# Reshaping a minibinder for a Brevibacillus tube protein

The target is a Brevibacillus protein containing a contractile injection system tube protein N-terminal domain; the sequence here may cover just one domain. Its binding site spans helices, strands and loops, with a hydrophobic patch bordered by polar and charged side chains.

Target sequence: MMGQEKKAKILVDRNGQGDFKESISVLFNPSEYKVDASNNYSWQKILGQSVPVGMFTSGDIETLSVDLFFDTYEAGVDVRAFTNQVLGLMAVEKKISTPPLCKFVWDSFQFTGVVEKVSQRFTMFLDQGTPVRATLGVTFKGTSVKKSADDIGTAREKVAQQMVNQGDQLHLMAYRSYNDSSKWRNIANANQIDNPRLLKPATTLHVPLVR

Starting binder, 68 residues: PRFTREEARRLLAEMRERAARGEPPTPEMRAVVRALGADFVRYVRAKRDPELNRLFVEMIRLIEERAQ

This is the structural model for those sequences.
């Protein structure tokens, strides 16, 4: 007996109560999904310096991007029976004054957010122009900044990012950020750097705020 | 026209039984599935019924996956 086939689905909370009573099942599981996380920096030129100094300003909210494929050609059903359900997730719910909160669930993976963007590409039509095949590019915008570590017991550590300047070394970056060159390992660990002597200029490193 | 959860469950079971015998859905079965699809396009109460939606998705999967 094979294990339970895990189908992706979109759970929907239209009333703001966190109960997610509505479910939209995908027709076919996606072949991949992409989660992006990013931070914002302000780059400031300093008189007498050849490169600017980067200042962390904020974390950005994670996004999930997935392509959902729909094919109803054999059934002869207007594919908009499915695609309209997904597109409708962008509409503002009057009761809560916002599009509904959604949870994309596939096996052990979950992503909670709102649908930010839906791109629709219809690729097959019946004689009357009824679409029967579509690919929807769906982008979900998360509801919180990067993993709640900052919001729970590890909130004392804030993540900053700095660009590697020409001539930078981890101990110089640590001195610049922490006024303590001995804390270079905090930067190395945050970036999974095995060889701190081989920093590439113009790359960006996470610089955790420490005690 | 409305399409009840029980009618959808019965139809899906019949479609699955036929698929297990290697038989395609009957023209009557396909007509019912198309009518249900038209209801979902029209943005009616069926869109807000998770069980009916799940059953509809399964009927479509059965038809489309078998054709591959």
């Amino acid at each position: 007996m094979m294990g339970q086939e895990k189908k992706a689905k979109i759970l929907v909370d239209r009333n703001g109560q966190g109960d997610f009573k509505e479910s939209i099942s995908v027709l076919f599981n996606p072949s991949e999904y992409k989660v992006d996380a990013s931070n914002n920096y302000s780059w400031q030129k300093i008189l007498g310096q050849s490169v600017p100094v980067g200042m962390f300003t904020s974390g950005d909210i994670e996004t999930l991007s997935v392509d959902l494929f729909f094919d109803t050609y054999e059934a002869g059903v207007d594919v908009r029976a499915f695609t309209n359900q997904v597109l409708g997730l962008m509409a503002v719910e009057k009761k809560i004054s916002t599009p509904p909160l959604c949870k994309f669930v596939w096996d052990s993976f979950q992503f909670t957010g709102v649908v930010e963007k839906v791109s629709q590409r219809f690729t097959m039509f019946l004689d009357q122009g009824t679409p029967v095949r579509a690919t929807l590019g769906v982008t979900f915008k998360g509801t919180s900044v990067k993993k709640s570590a900052d919001d729970i017991g590890t909130a004392r550590e804030k993540v900053a990012q700095q660009m590697v300047n020409q001539g930078d070394q981890l101990h110089l970056m640590a001195y610049r950020s922490y006024n303590d060159s001995s804390k270079w390992r905090n930067i190395a660990n945050a970036n999974q750097i095995d060889n701190p002597r081989l920093l590439k200029p113009a790359t960006t490193l996470h610089v955790p705020l420490v005690r | 026209p409305r399409f009840t959860r029980e009618e959808a469950r019965r139809l899906l079971a019949e479609m699955r039984e036929r698929a297990a015998r290697g038989e395609p859905p009957t023209p009557e079965m396909r007509a019912v599935v198309r009518a249900l699809g038209a209801d979902f396009v029209r943005y009616v109460r069926a869109k807000r019924d998770p069980e009916l939606n799940r059953l509809f998705v399964e009927m479509i999967r059965l038809i489309e996956e078998r054709a591959q």

The structures and binding outcomes described here are all predictions, with no experiments behind them. Each design makes replacements in the parent sequence, meaning the best binder so far.

## 1. Positions 57, 61 and 63

The binder gets serine in place of Val57, glutamine in place of Arg61 and asparagine in place of Ile63. On the target, the valine touches Ser25 and Phe82, the arginine Lys7, Val26 and Leu27, and the isoleucine Glu74 and Ala75.

Predicted affinity falls sharply, and no reliable binding pose emerges. Making two hydrophobic contacts polar is a plausible cause.

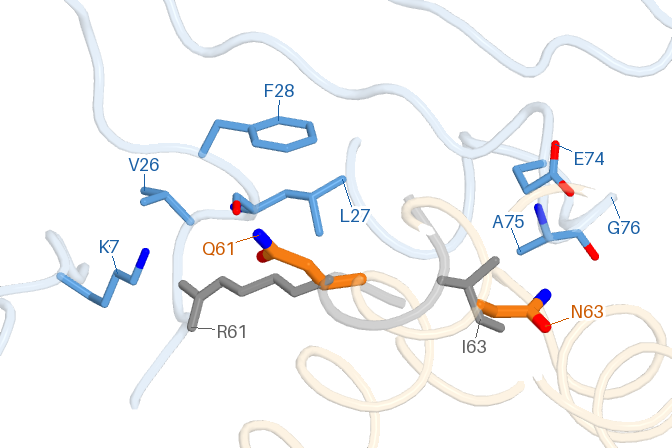
Gln61 and Asn63 overlaid on the parent pose near target Lys7 and Glu74, with old side chains gray, new ones orange and target residues blue. Each close-up shows one of several predicted models, with close polar atoms joined by dashes; some don't hold up in repeat predictions, and the text doesn't count them.

## 2. Positions 59 and 64

Phenylalanine goes in place of Met59, which has no consistent target contact, and arginine in place of Glu64, which sits near target Asp71 and hydrogen-bonds to the backbone of Tyr73, Glu74 and Ala75.

The design ranks far worse and cannot be placed with confidence. Losing the glutamate's hydrogen bonds could matter, as could the added ring.

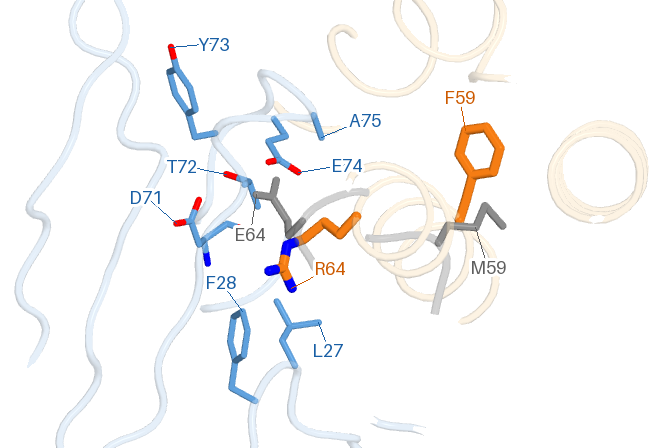
The Arg64 and Phe59 replacements, with target Phe28, Asp71 and Glu74.

## 3. Positions 53, 56 and 65

This design has arginine in place of Asn53, proline in place of Phe56 and serine in place of Glu65. The originals respectively hydrogen-bond to target Gln85, rest against Ala81 and Phe82, and graze Lys7 and Phe28.

Computed binding goes down steeply, leaving the pose uncertain. Proline, lacking a backbone hydrogen-bond donor, probably disrupts the binder's fourth helix.

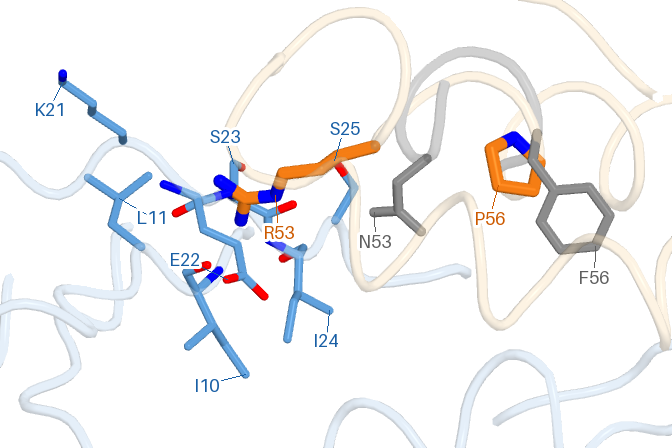
Arg53 and Pro56 overlaid on the parent pose, with target Lys21 through Ser25.

## 4. Positions 50 and 63

Next come glutamate in place of Pro50, which brushes target Lys21, and tyrosine in place of Ile63, which lies against target Glu74 and Ala75.

The calculation strongly disfavors the pair and finds no dependable pose. Tyrosine may be too bulky here.

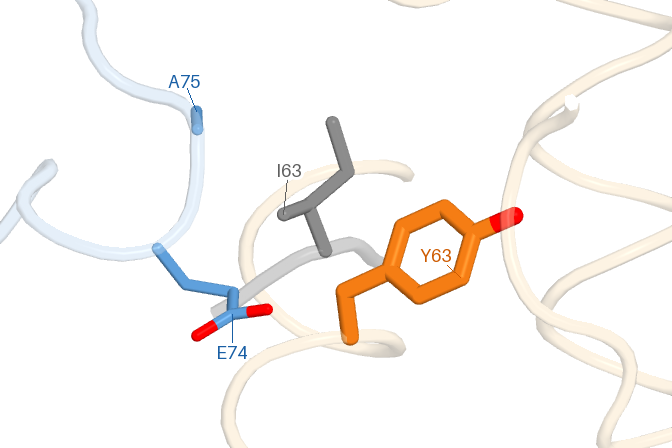
Tyr63 overlaid on the parent pose beside target Glu74 and Ala75.

## 5. Positions 17 and 67

The binder takes alanine in place of Glu17, which makes no lasting target contact, and serine in place of Ala67, which touches target Glu74.

Predicted binding is greatly reduced, with no clear placement. The contacts do not explain so large an effect.

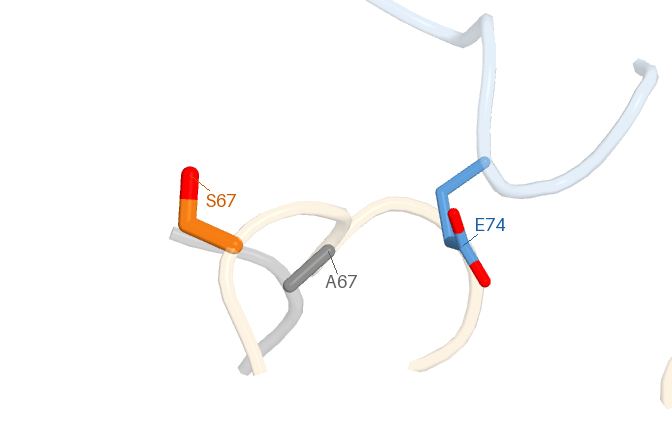
Ser67 overlaid on the parent pose beside target Glu74.

## 6. Positions 47 and 56

Arginine goes in place of Lys47, which grazes target Glu22, and leucine in place of Phe56, which covers target Ala81 and Phe82.

Predicted affinity falls. The binder shifts, Leu56 touches only target Ala81, and binder Asn53 loses its hydrogen bond to target Gln85. In this background, the smaller side chain may seat the helix differently.

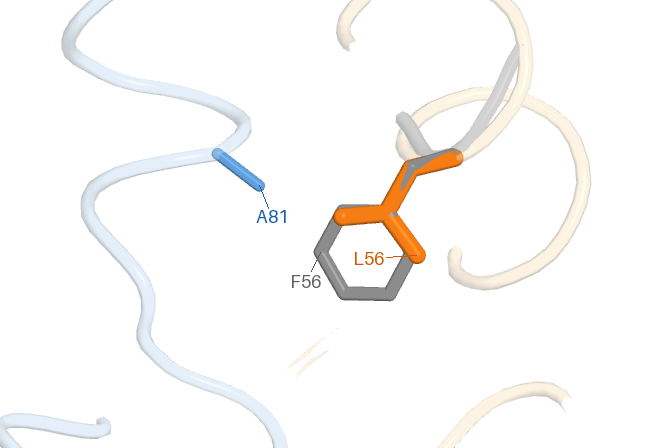
Leu56 beside target Ala81, with the parent binder overlaid on the new pose.

## 7. Positions 30 and 57

Here the replacements are phenylalanine in place of Arg30, which hydrogen-bonds to the target's Glu74 backbone, and asparagine in place of Val57, which meets target Ser25 and Phe82.

This ranks much worse, without a trustworthy pose. Phenylalanine's side chain cannot hydrogen-bond, and asparagine likely suits the hydrophobic patch poorly.

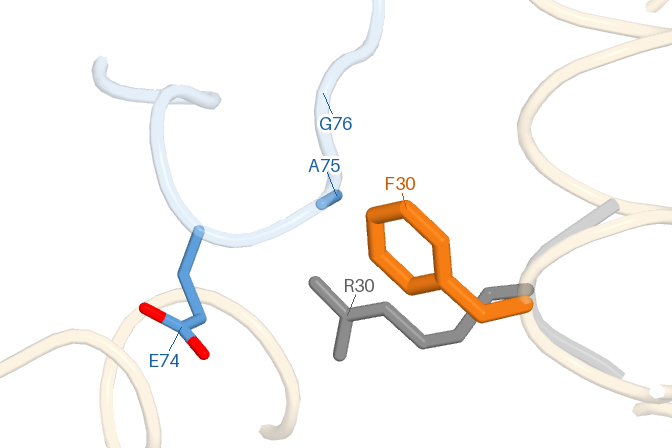
Phe30 overlaid on the parent pose near target Glu74, Ala75 and Gly76.

## 8. Positions 30 and 34

The design puts glutamate in place of Arg30 and lysine in place of Arg34. These arginines contact the target's Glu74 backbone and Gly76, respectively.

Computed binding goes far down, and the pose is unresolved. An acid facing this acidic stretch may be repelled.

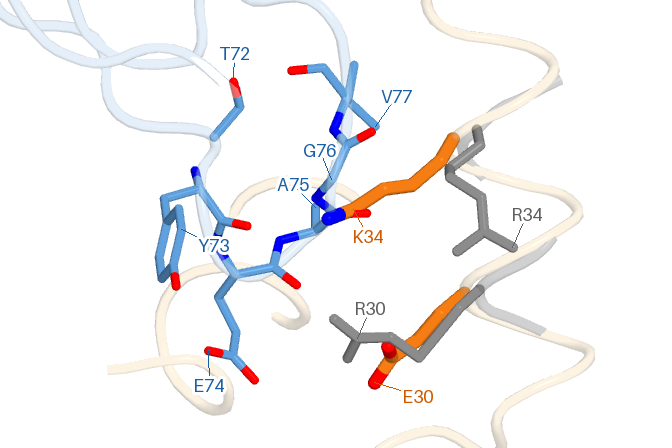
Glu30 and Lys34 overlaid on the parent pose, with target Thr72 through Val77.

## 9. Positions 47 and 54

Glutamine goes in place of Lys47, lightly touching target Glu22, and glutamate in place of Arg54, which has no regular target partner.

Predicted affinity rises, making this the parent sequence. Gln47 rests against target Gln85, Glu54 grazes target Lys9, and binder Arg48 gains a salt bridge to target Glu93. Both the added contacts and the reduced positive charge could contribute.

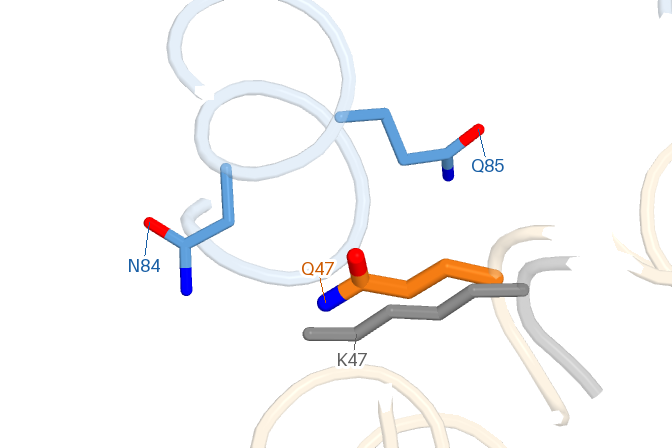
The Gln47 replacement beside target Asn84 and Gln85.

## 10. Positions 48 and 56

This design has asparagine in place of Arg48, which contacts target Arg14, Glu22 and Glu93, and leucine in place of Phe56, which sits on target Ala81 and Phe82.

Predicted binding is reduced. Asn48 only skims target Glu22, while Leu56 keeps target Phe82. Two lost salt bridges, from position 48 to target Glu93 and binder Glu65 to target Lys7, may explain it.

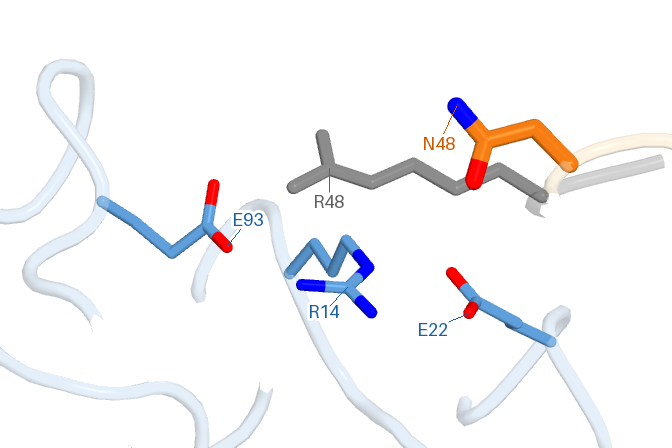
The Asn48 replacement with target Arg14, Glu22 and Glu93.

## 11. Positions 40 and 64

Lysine goes in place of Phe40, which touches target Ala81, and arginine in place of Glu64, which hydrogen-bonds to the target backbone near Asp71.

The calculation favors this design, which becomes the parent sequence. Lys40 still touches target Ala81; Arg64 meets target Phe28 and forms salt bridges with Asp71 and Glu74. Turning repulsion into attraction probably helps, but design 2 also carries Arg64, so the accompanying residues appear to matter.

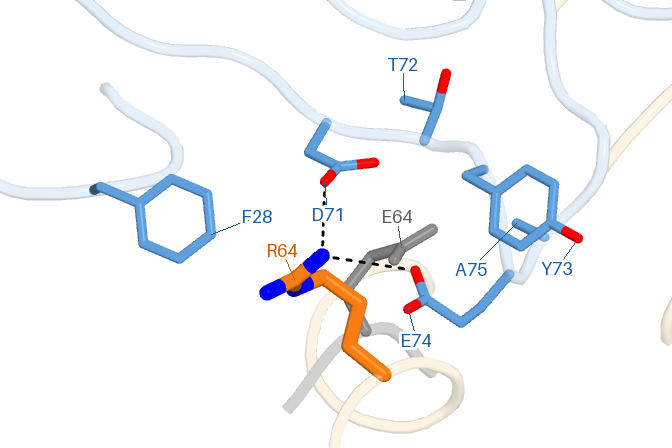
The Arg64 replacement with target Phe28, Asp71 and Glu74.

## 12. Positions 33, 50 and 61

The binder receives glutamine in place of Val33, isoleucine in place of Pro50 and glutamate in place of Arg61. On the target, the valine grazes Val77 and the proline Lys21 and Ser23; the arginine lies against Lys7 and hydrogen-bonds to the Val26 and Leu27 backbone.

Predicted affinity falls steeply. With no reliable pose, the cause cannot be assigned to any one replacement.

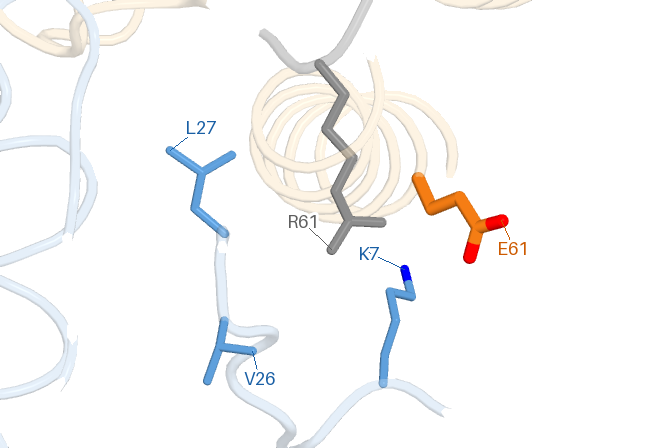
Glu61 overlaid on the parent pose near target Lys7, Val26 and Leu27.

## 13. Positions 40 and 63

Phenylalanine returns in place of Lys40, which contacts target Ala81, alongside valine in place of Ile63, which contacts target Glu74 and Ala75.

The pair ranks far worse. Val63 keeps both partners, but Phe40 merely brushes target Gln85, and backbone hydrogen bonds to target Asn84 and Gln85 disappear. This suggests Lys40 matters, though the smaller valine may also cost something.

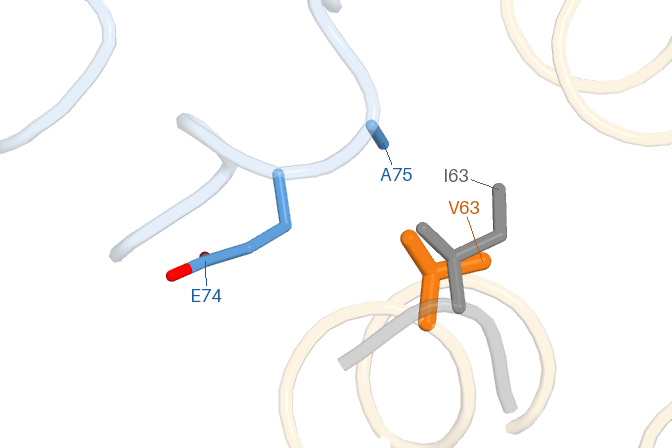
The Val63 replacement beside target Glu74 and Ala75.

## 14. Positions 48 and 64

Tyrosine goes in place of Arg48, salt-bridged to target Glu93, and proline in place of Arg64, salt-bridged to target Asp71 and Glu74.

Computed binding goes down sharply. Tyr48 rests on target Glu22, and Pro64 scarcely reaches target Glu74. The missing salt bridges and a proline within a helix are both likely penalties.

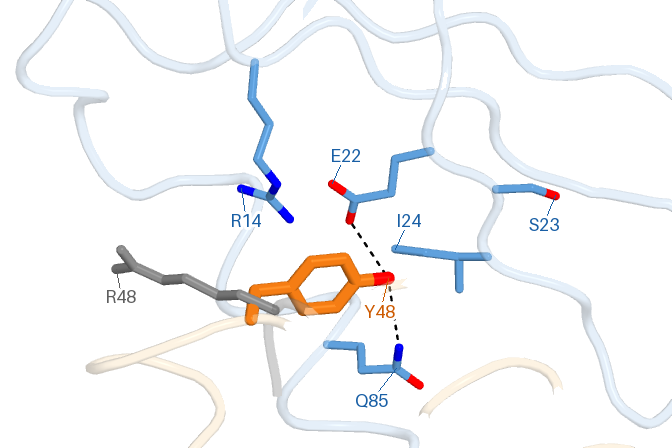
Tyr48 with target Arg14 and Glu22, the parent binder overlaid on the new pose.

## 15. Positions 56 and 64

This design uses methionine in place of Phe56, which touches target Ala81 and Phe82, and tyrosine in place of Arg64, which touches target Phe28, Asp71 and Glu74.

Predicted binding is essentially unchanged, so the parent sequence stays. Met56 retains target Phe82, and Tyr64 lies against target Phe28 and Asp71. Aromatic packing may offset the lost salt bridges.

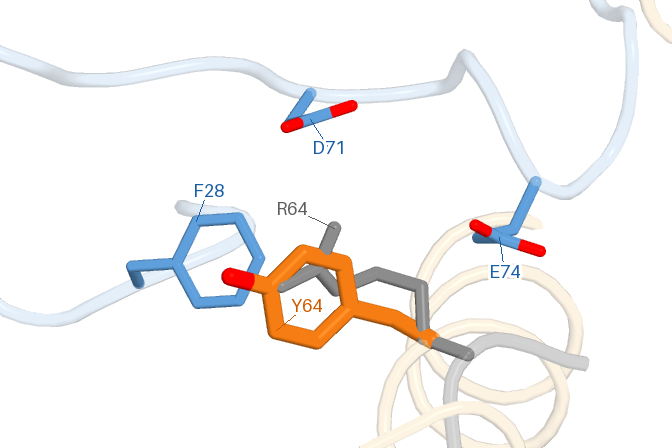
The Tyr64 replacement with target Phe28, Asp71 and Glu74.

## 16. Positions 33, 53 and 60

The replacements are arginine in place of Val33, leucine in place of Asn53 and tryptophan in place of Ile60. On the target, the valine grazes Val77, the asparagine hydrogen-bonds to Ser23 and Gln85, and the isoleucine nestles among Leu27, Val77 and Phe82.

The result is strongly disfavored by the calculation, with no convincing pose. Tryptophan may overcrowd the hydrophobic patch.

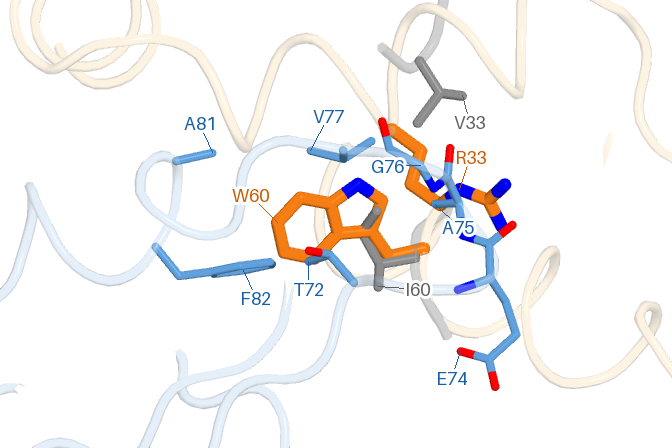
Trp60 and Arg33 overlaid on the parent pose near target Val77 and Phe82.

## 17. Positions 53 and 61

Threonine goes in place of Asn53, hydrogen-bonded to target Ser23 and Gln85, and aspartate in place of Arg61, which contacts target Lys7, Val26 and Leu27.

The design ranks about the same and is not carried forward. Thr53 keeps the bond to target Gln85, and Asp61 forms a salt bridge with target Lys7. Losses elsewhere, including binder Arg64's bridge to target Asp71, may cancel that gain.

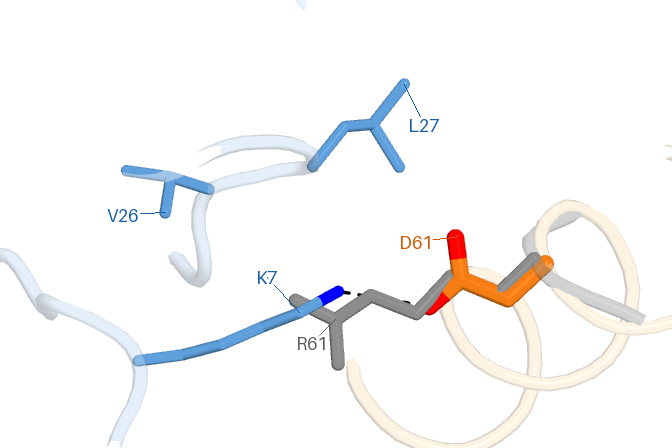
The Asp61 replacement with target Lys7, Val26 and Leu27.

## 18. Positions 56, 57 and 61

The binder gets leucine in place of Phe56, isoleucine in place of Val57 and glutamate in place of Arg61. On the target, the phenylalanine touches Ala81 and Phe82, the valine Phe82, and the arginine Lys7, Val26 and Leu27.

Predicted binding is improved, and all three are kept. Leu56 holds target Phe82, Ile57 spans target Ser25, Leu27 and Phe82, and Glu61 forms a salt bridge with target Lys7. Broader packing by isoleucine may explain why Leu56 and Glu61 fare better here than in earlier combinations.

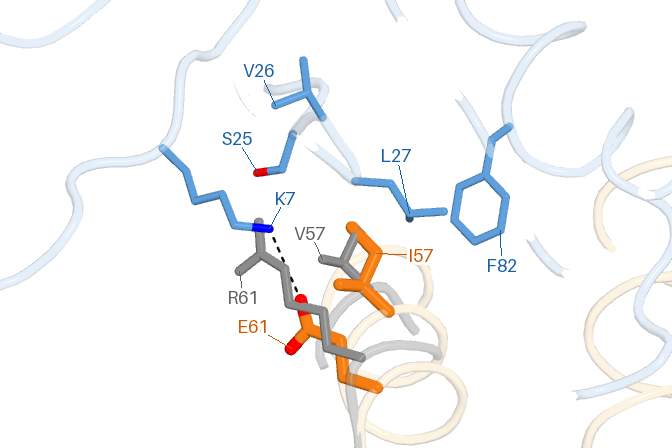
The Ile57 and Glu61 replacements with target Lys7, Ser25, Leu27 and Phe82.

## What this target wants from a binder

Design 18 is the best overall and ranks far better than the start. It carries Gln47 and Glu54 from design 9, Lys40 and Arg64 from design 11, and its own Leu56, Ile57 and Glu61.

Final sequence: PRFTREEARRLLAEMRERAARGEPPTPEMRAVVRALGADKVRYVRAQRDPELNELLIEMIELIRERAQ

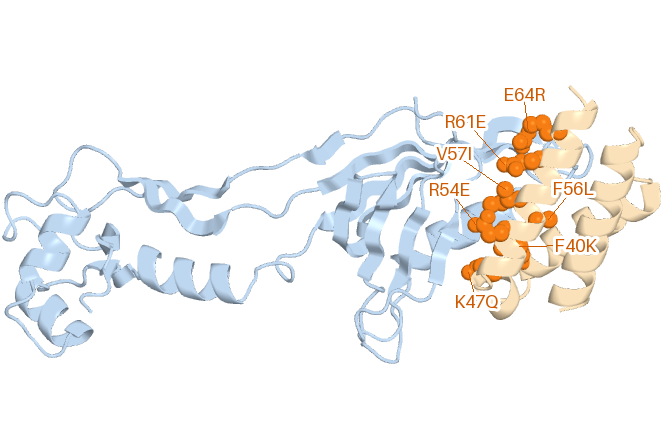
The final complex, with the target pale blue, the binder pale orange and side chains that differ from the start as orange spheres.

The predictions favor a fourth helix with medium-sized hydrophobic side chains at binder positions 56, 57, 60 and 63, covering target Leu27, Ala75, Val77 and Phe82. Around that core they favor complementary charges: binder Glu61 facing target Lys7, Arg48 facing target Glu93, and Arg64 facing target Glu74, although tyrosine at 64 is tolerated alongside Met56. At the edges, they favor binder Gln47 against target Asn84 and Gln85, Lys40 against target Ala81, and Arg30 hydrogen-bonding to the target's Glu74 backbone.

The calculation disfavors designs with small polar residues at binder position 57, large aromatics at 60 or 63, proline at 56 or 64, or no arginine at 30 or 48. Every design combines replacements, so these preferences describe combinations, and the same side chain can fare differently with different neighbors.